Q: The target is a Tc1-like transposase DDE domain-containing protein from Actinomycetes, and the binder is a nanobody, each numbered sequentially along its chain.
Target sequence: MNTRAWIVFLDESGVSLLPQVRRAYAPRGRTPHLRHRLNWKRASMAAALGYHATDPDRGPRLCFHLKPGSYDTAALIDVLEQVKVFYPGEPVILVWDGLSAHWSRAMRAWVAEQGWLTLERLPAYAPELNPVELLWSSLKKRELANPAGDHLADVADATEQGIHRINHHQHLPWSYLAHTGLTIHPPHPPNLRKDQ
Starting nanobody, the first parent: QVQLVESGGGLVQPGGSLRLSCAASGFTLYDSLTYWVRQAPGKGPEWLSHMQSNGDSTKYTDSVKGRFTISRDNAKNTLYLQMNSLKPDDTAVYYCVALPFDPGIRSYWGQGTQVTVSS

Predicted complex (target, then binder):
């Protein structure tokens, strides 16, 4: 079996569930008690955009995860277990920022046992180098632009539509990478265009 | 300005050794994702080896594990691939690849260096 490496960019993003304003119930009087939902629910998304290290004809792959609340190290390890299954038998070079949960003692200990996985840190001064940031912009401008409701299932439905759109337009993940200024190309003749 | 220059290829007999060098200019390798790739005649590109940018770990494809060693000299801004126990199946053009984590510098592939293993 030939080992073929993937360069996988991972990032998280929060999404607020919209409060659903419910009136209590129709009052007997003329002045109803208006009860606003003061308790915003939050969800977090994680996306892993994979680019094949040597063969651009193997198109980009997108692995997506959604959970209520926020990510800590344990939740991120669950995401990485999903990435492992998503890339069966293939080495992954995972690129993400220096967030403390990404580089915690528990994360480093877990990664040390993962023969398939290598971590790489994006510089703190260049968050725009992560193509997943452009994926977030795309989702938030389209499928998540209009409120989906106050339930996790509504956010999941909207993001699934967005993930489906991106998966059926393979030029989008390449465009996200191109906007970072990063390139991942197979070997080609020296006279082909590159940064010159 | 920005360049990757591979060197050290050539003709060698089976069982021989070669050391490939990849000298980078215009950016630093320790701030970059770097790896070695080869392409044999009539075949697709094959990823060979990656060194974590901080130098803490290395990975190898199975076909070269135990025979090839990736290393880096940060002072010379140079990546190396020591190739031992060479086989005819190792005949290929070898490329150094760098993806700098710098928004002003695009990634680059070197021009390649030919390695031919033949009796």
């Amino acid at each position: 079996m030939n080992t073929r490496a993937w360069i996988v960019f991972l990032d998280e993003s929060g999404v607020s569930l919209l409060p659903q304003v419910r009136r209590a119930y129709a009052p007997r009087g003329r002045t109803p008690h208006l009860r606003h939902r003061l308790n915003w629910k939050r969800a977090s998304m994680a996306a892993a955009l994979g680019y094949h290290a040597t063969d651009p004809d193997r198109g980009p792959r997108l692995c997506f995860h959604l959970k209520p609340g926020s990510y800590d190290t344990a939740a991120l390890i669950d995401v990485l277990e999903q990435v492992k299954v998503f890339y069966p038998g293939e080495p992954v070079i995972l690129v993400w920022d220096g967030l403390s949960a990404h580089w915690s003692r528990a994360m480093r200990a877990w990664v040390a046992e993962q023969g398939w996985l290598t971590l790489e840190r994006l510089p703190a001064y260049a968050p725009e180098l992560n193509p997943v940031e452009l994926l977030w912009s795309s989702l938030k401008k389209r499928e998540l632009a209009n409120p989906a409701g106050d339930h996790l299932a509504d956010v999941a439905d909207a993001t699934e539509q967005g993930i489906h759109r991106i998966n059926h337009h393979q030029h989008l993940p390449w465009s996200y990478l191109a906007h970072t200024g990063l390139t991942i190309h197979p070997p080609h003749p020296p006279n082909l265009r590159k940064d010159q | 300005q920005v360049q990757l220059v591979e060197s050290g290829g050539g003709l060698v007999q089976p069982g021989g050794s070669l050391r490939l060098s990849c000298a980078a200019s215009g950016f630093t390798l320790y701030d970059s994702l770097t790896y070695w790739v080869r392409q044999a005649p009539g075949k697709g590109p094959e990823w060979l080896s990656h060194m974590q940018s901080n130098g803490d770990s290395t990975k190898y494809t199975d076909s070269v594990k135990g025979r090839f060693t990736i290393s880096r000299d940060n002072a010379k801004n140079t990546l190396y691939l020591q190739m031992n126990s060479l086989k005819p199946d190792d005949t290929a053009v070898y490329y150094c690849v760098a993806l700098p984590f710098d928004p002003g510098i695009r990634s680059y592939w070197g021009q390649g260096t030919q390695v031919t293993v033949s009796s």
Every structure and every binding outcome discussed here is computed from modelled complexes of the two; none is measured. The first candidate carries four mutations: Tyr35 to Trp in CDR1, Ser53 to Lys and Lys59 to Glu in CDR2, and Leu99 to Trp in CDR3. Is there any predicted binding penalty?

A: Yes, a large one, so the parent stays. In the parent, Tyr35 hydrogen-bonds to the backbone of the target's Ala53, Ser53 bonds to Glu120 through both backbone and side chain, Lys59 packs against Gly115, and Leu99 sits on Leu182 and Ile184. The model cannot settle how the candidate sits, so no new contacts can be read. The bulk of two added tryptophans may be part of the trouble, but the four mutations can't be separated.

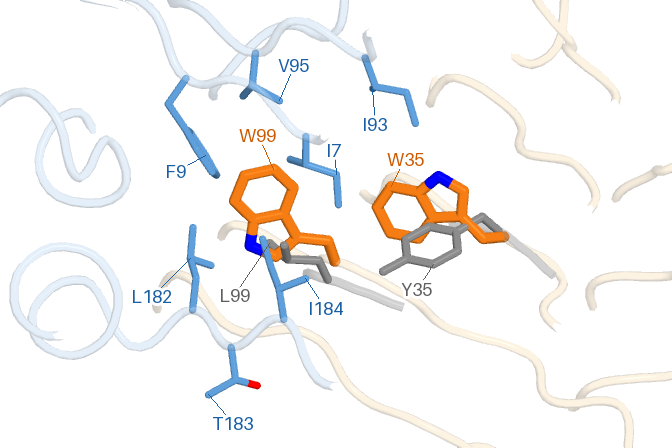
Leu99 to Trp and Tyr35 to Trp, with the variant laid onto the parent's pose: old side chains gray, new ones orange, and target residues, including Ile93, Leu182 and Ile184, blue. Each close-up shows one of several predicted models, with close polar atoms joined by dashes; the text goes by what most predictions agree on, which may be fewer bonds.

Q: What is the predicted net effect on binding when the parent is altered to give Lys59 to Ile, in CDR2, with Pro103 to Tyr, in CDR3?

A: A large net loss. The parent's Lys59 lies against the target's Gly115, and its Pro103 against Leu129. The candidate has no reliable placement on the target, so neither new side chain can be assigned a partner. Tyrosine is far larger than proline and may not fit beside Leu129. The parent is unchanged.

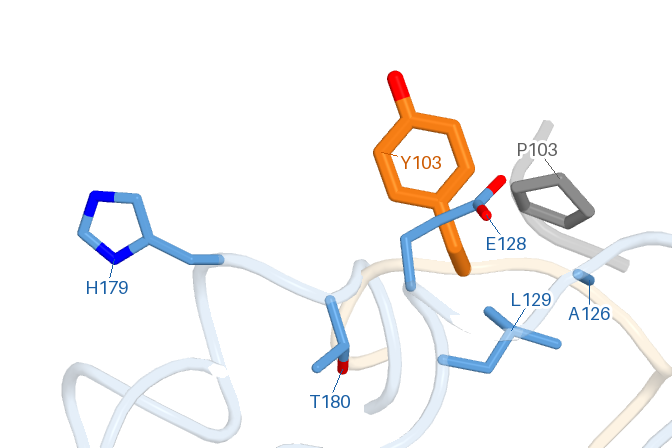
Pro103 to Tyr, with the variant laid onto the parent's pose, near target residues Leu129, His179 and Thr180.

Q: Which direction does predicted binding move with Asn54 to Arg in CDR2 and Arg106 to Lys in CDR3?

A: Upward, and both mutations carry forward into a new parent. Asn54 had no steady partner; Arg54 lightly touches the target's Pro123. Arg106 had a salt bridge with the target's Asp195, whereas Lys106 only grazes Thr183. The neighbouring Ser107 also loses hydrogen bonds with Thr183. On contacts alone this looks like a step back, so they don't explain the gain.

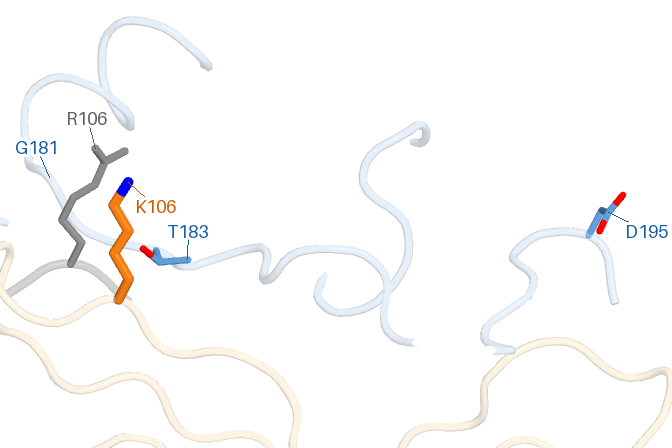
Arg106 to Lys, with target residues Gly181, Thr183 and Asp195.

Q: Any predicted penalty from Ser32 to Ala in CDR1, Asp56 to Gly and Ser57 to Ala in CDR2, and Ser107 to Gln in CDR3?

A: Yes, a large penalty, and the parent stands. Ser32, Asp56 and Ser57 have no steady contact with the target in the parent, and Ser107 only brushes Thr183 and Pro187. The prediction gives no dependable position for the candidate. Since so little contact was at stake, the contacts don't show which mutation does the harm.

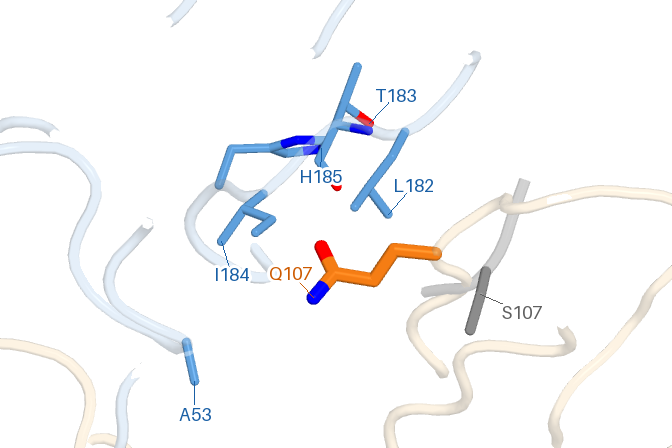
Ser107 to Gln, with target residues Ala53, Thr183, Ile184 and His185.

Q: What is the predicted net effect of Tyr35 to Asp in CDR1, Ser53 to Ile in CDR2, and Ser107 to Thr with Tyr108 to Lys in CDR3?

A: A large net loss; the parent is kept. Tyr35 bonds to the backbone of the target's Ala53 and packs on that residue, Ser53 holds Glu120, Ser107 makes slight contact with Thr183 and Pro187, and Tyr108 packs on Pro187. No trustworthy arrangement emerges for the candidate. Isoleucine's side chain cannot hydrogen-bond, so Ser53's side-chain bond to Glu120 would be gone, a plausible part of the cost.

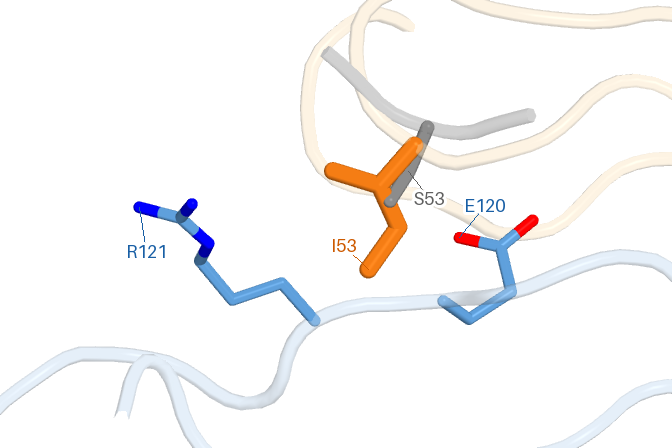
Ser53 to Ile, with the variant laid onto the parent's pose, near target residues Glu120 and Arg121.

Q: Which way does predicted binding move with Leu33 to Phe in CDR1, Ser53 to Tyr in CDR2, and Leu99 to Phe with Ser107 to Asn in CDR3?

A: Downward, by a wide margin, so the parent remains. Leu33 packs on the target's Ile93 and Glu120, Ser53 bonds to Glu120, Leu99 lightly meets Thr183 and Ile184, and Ser107 touches Thr183 and Pro187. The candidate's placement is too uncertain to read. Three of the replacements are aromatic and bulkier, which may crowd the surface, though none is tested alone.

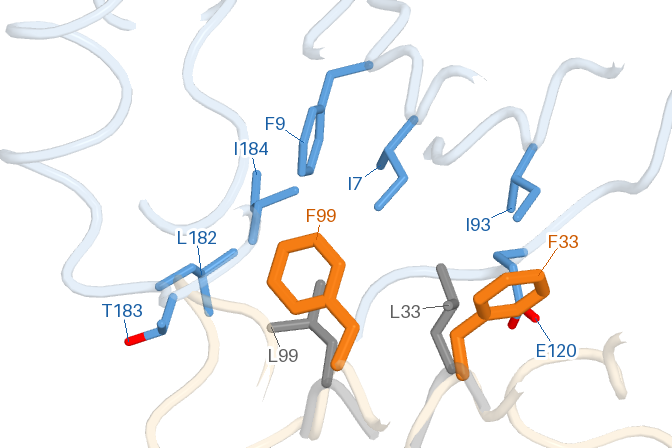
Leu33 to Phe and Leu99 to Phe, with the variant laid onto the parent's pose, near target residues Ile93, Leu182 and Ile184.

Q: Any predicted penalty from Gln52 to Asn in CDR2 together with Pro103 to Gln in CDR3?

A: Yes, a large one, leaving the parent in place. Gln52's side chain hydrogen-bonds to the backbone of the target's Leu119, and Pro103 packs on Leu129. Neither contact can be traced in the candidate, whose position is unresolved. Asparagine has the same amide on a shorter side chain, so it may not reach Leu119.

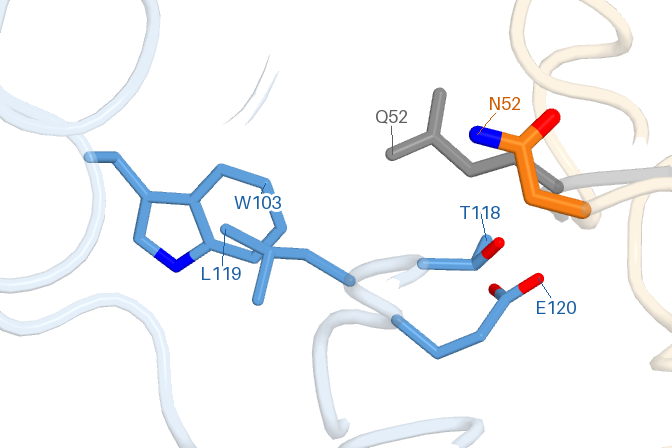
Gln52 to Asn, with target residues Trp103, Thr118, Leu119 and Glu120.

Q: What is the predicted net effect of Tyr35 to Leu in CDR1 with Ser107 to Arg in CDR3?

A: A large net loss, and the parent holds. Tyr35 bonds to the backbone of the target's Ala53 and packs there; Ser107 skims Thr183 and Pro187. The model finds no convincing fit for the candidate. Leucine can pack but its side chain cannot hydrogen-bond, which may matter at 35, while arginine brings both bulk and charge to 107.

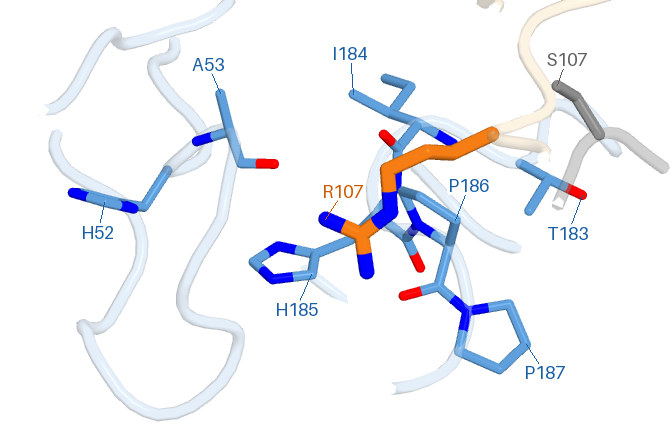
Ser107 to Arg, with the variant laid onto the parent's pose, near target residues Ala53, Thr183, His185 and Pro187.

Q: Which direction does predicted binding move with Gln52 to Arg in CDR2 and Lys106 to Leu in CDR3?

A: Steeply downward; the parent is retained. Gln52 bonds to the backbone of the target's Leu119, and Lys106 barely meets Thr183. With the candidate's position left open, the fate of both contacts is unknown. Arginine is larger than glutamine and charged, and so may not take over its place beside Leu119.

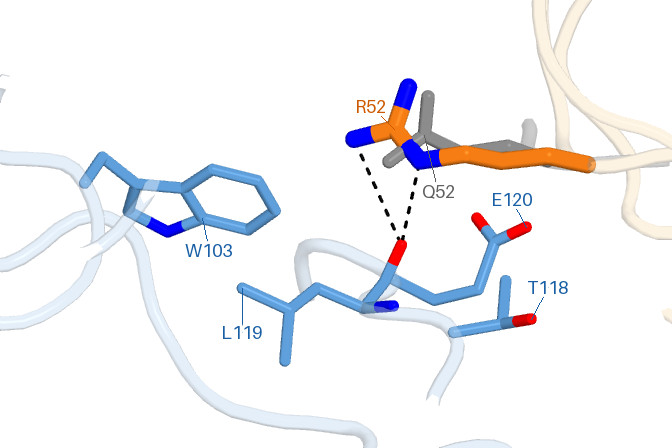
Gln52 to Arg, with target residues Trp103, Thr118, Leu119 and Glu120.

Q: Any predicted penalty from His50 to Gln and Arg54 to Tyr, both in CDR2?

A: Yes, a large penalty, so the parent is unchanged. His50 packs on the target's Ile93 and Thr118 and hydrogen-bonds to Glu120, while Arg54 lightly touches Pro123. The candidate yields no pose worth interpreting. Glutamine can still hydrogen-bond but lacks histidine's aromatic ring, which may weaken the packing.

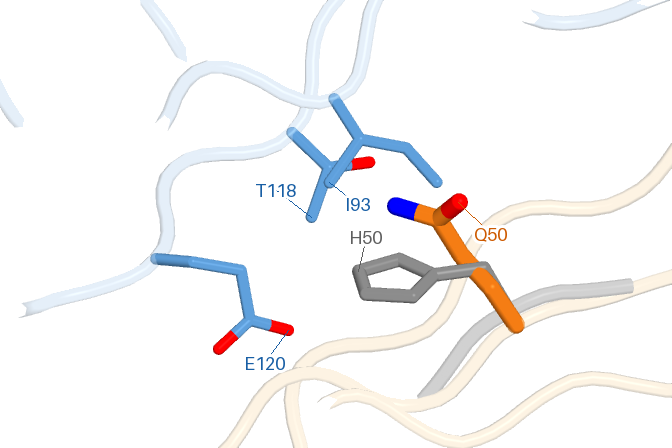
His50 to Gln, with the variant laid onto the parent's pose, near target residues Ile93, Thr118 and Glu120.

Q: What is the predicted net effect of Gly104 to Lys with Ser107 to Gln, both in CDR3?

A: A net gain, and both mutations enter the new parent. Position 104 has no steady contact before or after. Ser107 only skimmed the target's Thr183 and Pro187; Gln107 packs on Thr183 and Ile184, and its side chain bonds to the backbones of Ile184 and His185. Its longer amide side chain probably allows that. Elsewhere, Tyr35 loses its bond to Ala53, and His50 exchanges its bond to Glu120 for one to Thr118. The same Ser107 to Gln failed in other company, so context matters.

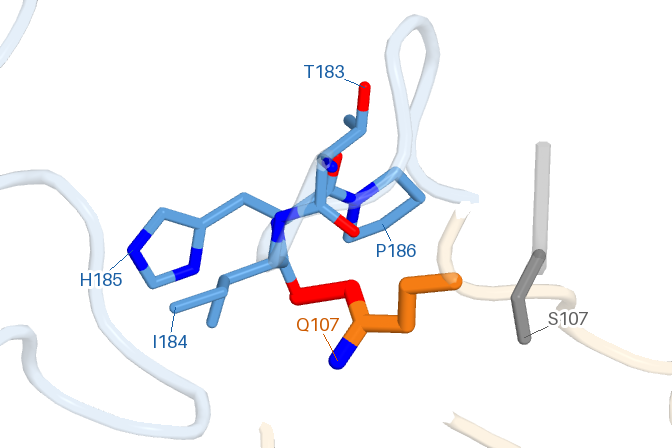
Ser107 to Gln, with target residues Thr183, Ile184, His185 and Pro186.

Q: Which way does predicted binding move with Lys59 to Leu in CDR2 and Phe101 to Trp in CDR3?

A: Upward, and both mutations carry forward. Lys59 packed on the target's Gly115 and bonded to Thr118; Leu59 packs on Pro91, Trp116, Leu117 and Thr118. Phe101 met Val95, Glu120 and Pro123; Trp101 meets Val95, Leu122, Pro123, Leu129 and Leu182. Larger nonpolar contact at both positions is a likely reason. His50 also regains its bond to Glu120, though Leu33 loses its packing on Ile93 and Glu120.

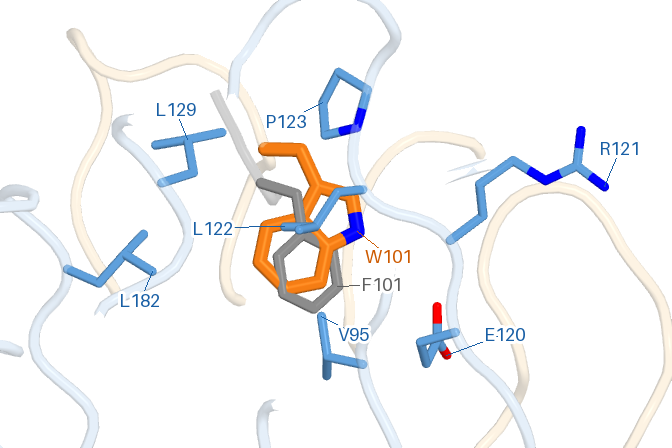
Phe101 to Trp, with target residues Val95, Leu122, Pro123, Leu129 and Leu182.

Q: Any predicted penalty from Leu59 to Asn in CDR2 with Pro103 to Phe in CDR3?

A: Yes, a large one; the parent stays. Leu59 packs on the target's Pro91, Trp116, Leu117 and Thr118, and Pro103 on Leu129. How the candidate would sit is unclear. Polar asparagine is a poor match for that mostly nonpolar patch, a likely but unisolated factor.

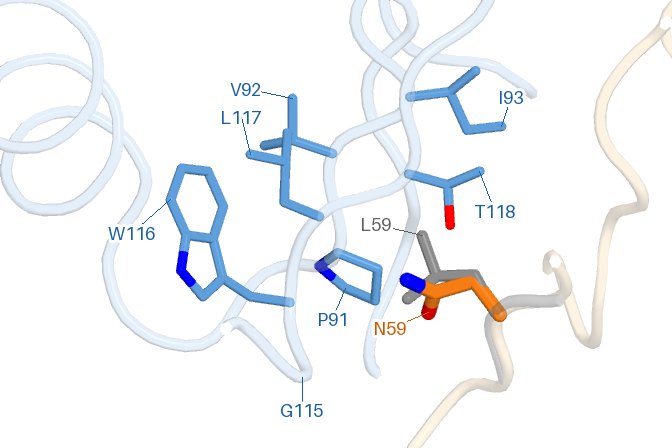
Leu59 to Asn, with the variant laid onto the parent's pose, near target residues Pro91, Trp116, Leu117 and Thr118.

Q: What is the predicted net effect of Ser53 to Arg with Leu59 to Met, both in CDR2?

A: A large net loss, with the parent kept. Ser53 bonds to the target's Glu120 by backbone and side chain, and Leu59 covers Pro91, Trp116, Leu117 and Thr118. The candidate's pose cannot be relied on. Arginine's charge should suit Glu120 and methionine is nonpolar, so simple charge and polarity don't account for the loss.

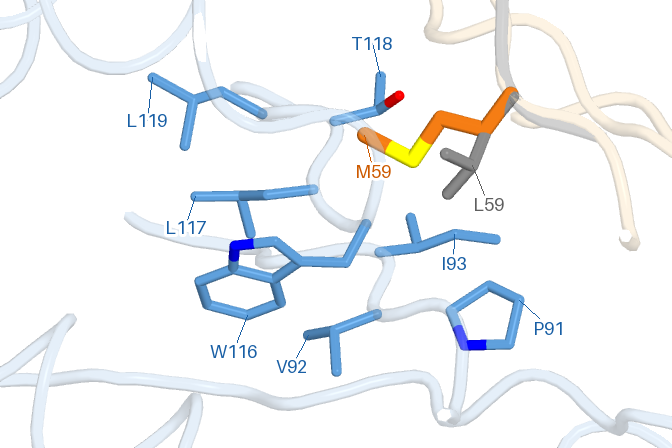
Leu59 to Met, with the variant laid onto the parent's pose, near target residues Pro91, Trp116, Leu117 and Thr118.

Q: Which direction does predicted binding move with Arg54 to Lys in CDR2 and Leu99 to Pro in CDR3?

A: Sharply downward, so the parent remains. Arg54 makes light contact with the target's Arg121 and Pro123, and Leu99 packs on Leu182. The candidate cannot be placed with any assurance. Lysine keeps the positive charge at 54; proline is smaller than leucine and stiffer, which may disturb CDR3.

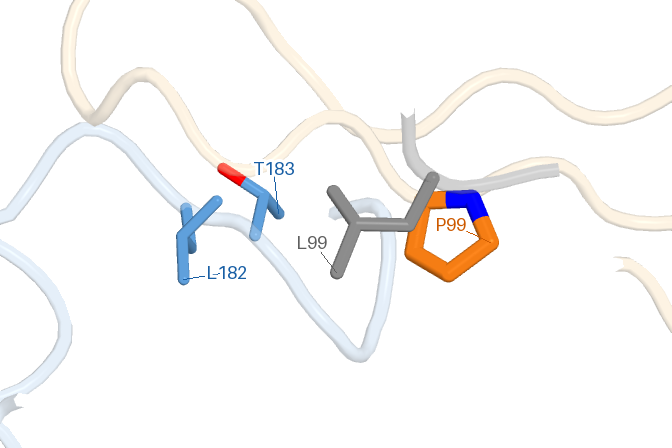
Leu99 to Pro, with the variant laid onto the parent's pose, near target residues Leu182 and Thr183.

Q: Any predicted penalty from Tyr35 to Ser in CDR1 with Ser57 to Gly in CDR2?

A: Yes, a plain penalty, and the parent stands. Here the candidate's contacts can be read. Tyr35 packed on the target's Ile7 and Ala53, but Ser35 reaches nothing steadily. Position 57 grazes Thr118 either way. Leu33 gains packing on Glu120 and Tyr95 on Pro189, evidently without compensating. Losing the large aromatic side chain at 35 is a reasonable suspect.

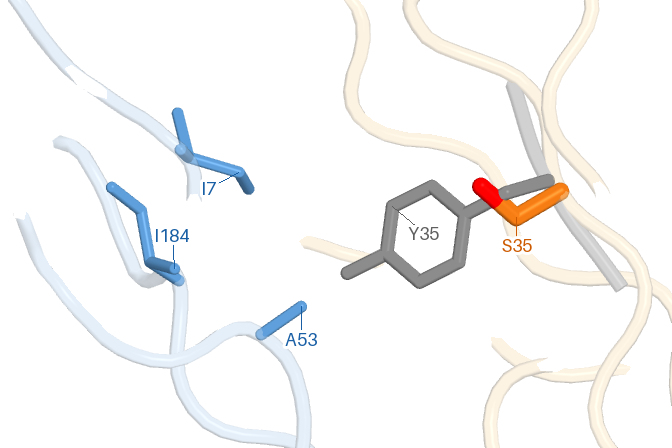
Tyr35 to Ser, with target residues Ile7, Ala53 and Ile184.

Q: What is the predicted net effect of Tyr35 to Val in CDR1 with Asp102 to Arg, Pro103 to Asn and Ile105 to Leu in CDR3?

A: A net gain, and all four mutations join the new parent. The binder shifts on the target. Val35 loses the packing on Ile7 and Ala53, and Asn103 swaps Leu129 for a faint touch on Thr183. Against that, Arg102 packs on Tyr125 and Leu105 on Leu182, where neither position had a steady contact before. Asp31 now bonds to Tyr125, and Pro45, in the framework, makes a backbone-to-backbone bond with Thr3. These new contacts may outweigh the losses, but no single mutation can claim the gain.

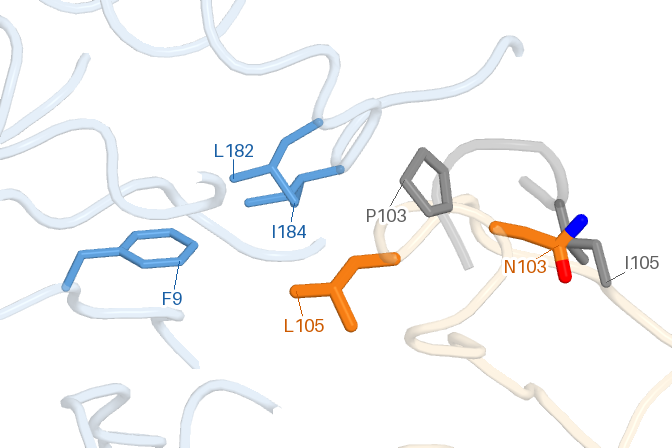
Ile105 to Leu and Pro103 to Asn, with the old binder laid onto the new pose, near target residues Phe9, Leu182 and Ile184.

Q: Which way does predicted binding move with His50 to Arg and Leu59 to Ile, both in CDR2?

A: Far downward; the parent is kept. His50 packed on the target's Ile93 and Thr118 and bonded to Thr118, but Arg50 keeps only Ile93. Leu59 covered Pro91, Gly115, Trp116, Leu117 and Thr118, but Ile59 keeps only Gly115 and Trp116. The binder shifts, and Pro45 loses its contacts with Thr3. Isoleucine is as nonpolar as leucine, so side-chain shape may matter at 59.

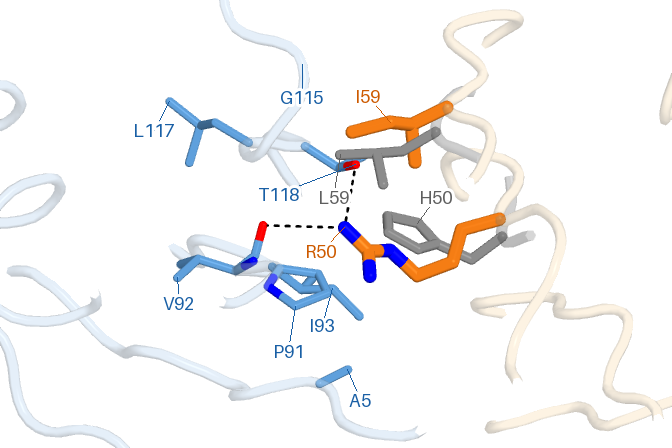
Leu59 to Ile and His50 to Arg, with target residues Pro91, Ile93, Leu117 and Thr118.

Q: Which candidate is the overall best, and what does it carry?

A: It is the one that brought in Val35, Arg102, Asn103 and Leu105, on top of Arg54, Leu59, Trp101, Lys104, Lys106 and Gln107. It is predicted to bind far better than the starting nanobody, with a confidently modelled interface.
Final nanobody: QVQLVESGGGLVQPGGSLRLSCAASGFTLYDSLTVWVRQAPGKGPEWLSHMQSRGDSTLYTDSVKGRFTISRDNAKNTLYLQMNSLKPDDTAVYYCVALPWRNKLKQYWGQGTQVTVSS

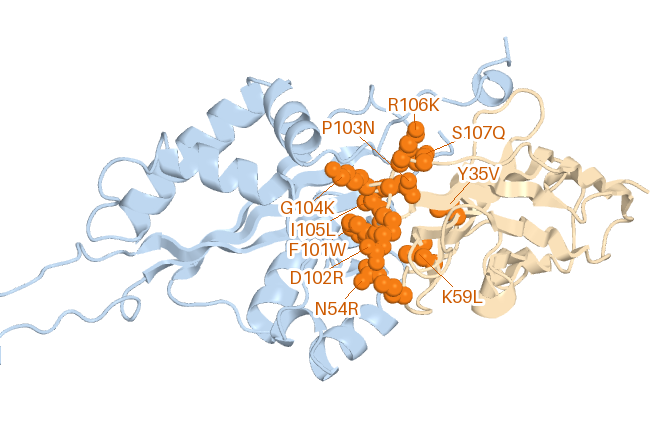
The whole final complex, target pale blue and binder pale orange, with the side chains that differ from the start as orange spheres.

Q: What, then, does this target want from a binder?

A: The predictions favor a nonpolar core flanked by precise hydrogen bonds. In CDR2, position 59 wants leucine, which covers the target's Pro91, Trp116 and Leu117; candidates with Asn, Met or Ile in its place all fared far worse. In CDR3, Trp101 spans Val95, Leu122, Pro123 and Leu129, while Leu99 is best left alone, since Trp, Phe and Pro there all came with large losses. Leu105 adds packing on Leu182.

The polar positions look just as exacting. Ser53 holds Glu120, and candidates with Lys, Ile, Tyr or Arg there all failed. Gln52 holds the backbone of Leu119, where neither Asn nor Arg served. His50 meets Ile93 and Thr118, and Gln and Arg are both disfavored. Arg54, which in the final design bonds to the backbone of Arg121, is favored over Tyr or Lys. Gln107 reaches the backbones of Ala53 and Ile184, but its benefit depends on its surroundings.

Two positions resist a simple rule. At 35, Trp, Asp, Leu and Ser came with losses, yet Val came with a gain; at 103, Tyr, Gln and Phe failed, yet Asn was accepted. Both successes arrived alongside Arg102, which packs on Tyr125, and Leu105. Every candidate combined mutations, so these are patterns, not isolated effects. What to avoid is extra bulk at 33 or 99, a polar side chain at 59, and any change that gives up the bonds made by Gln52 and Ser53.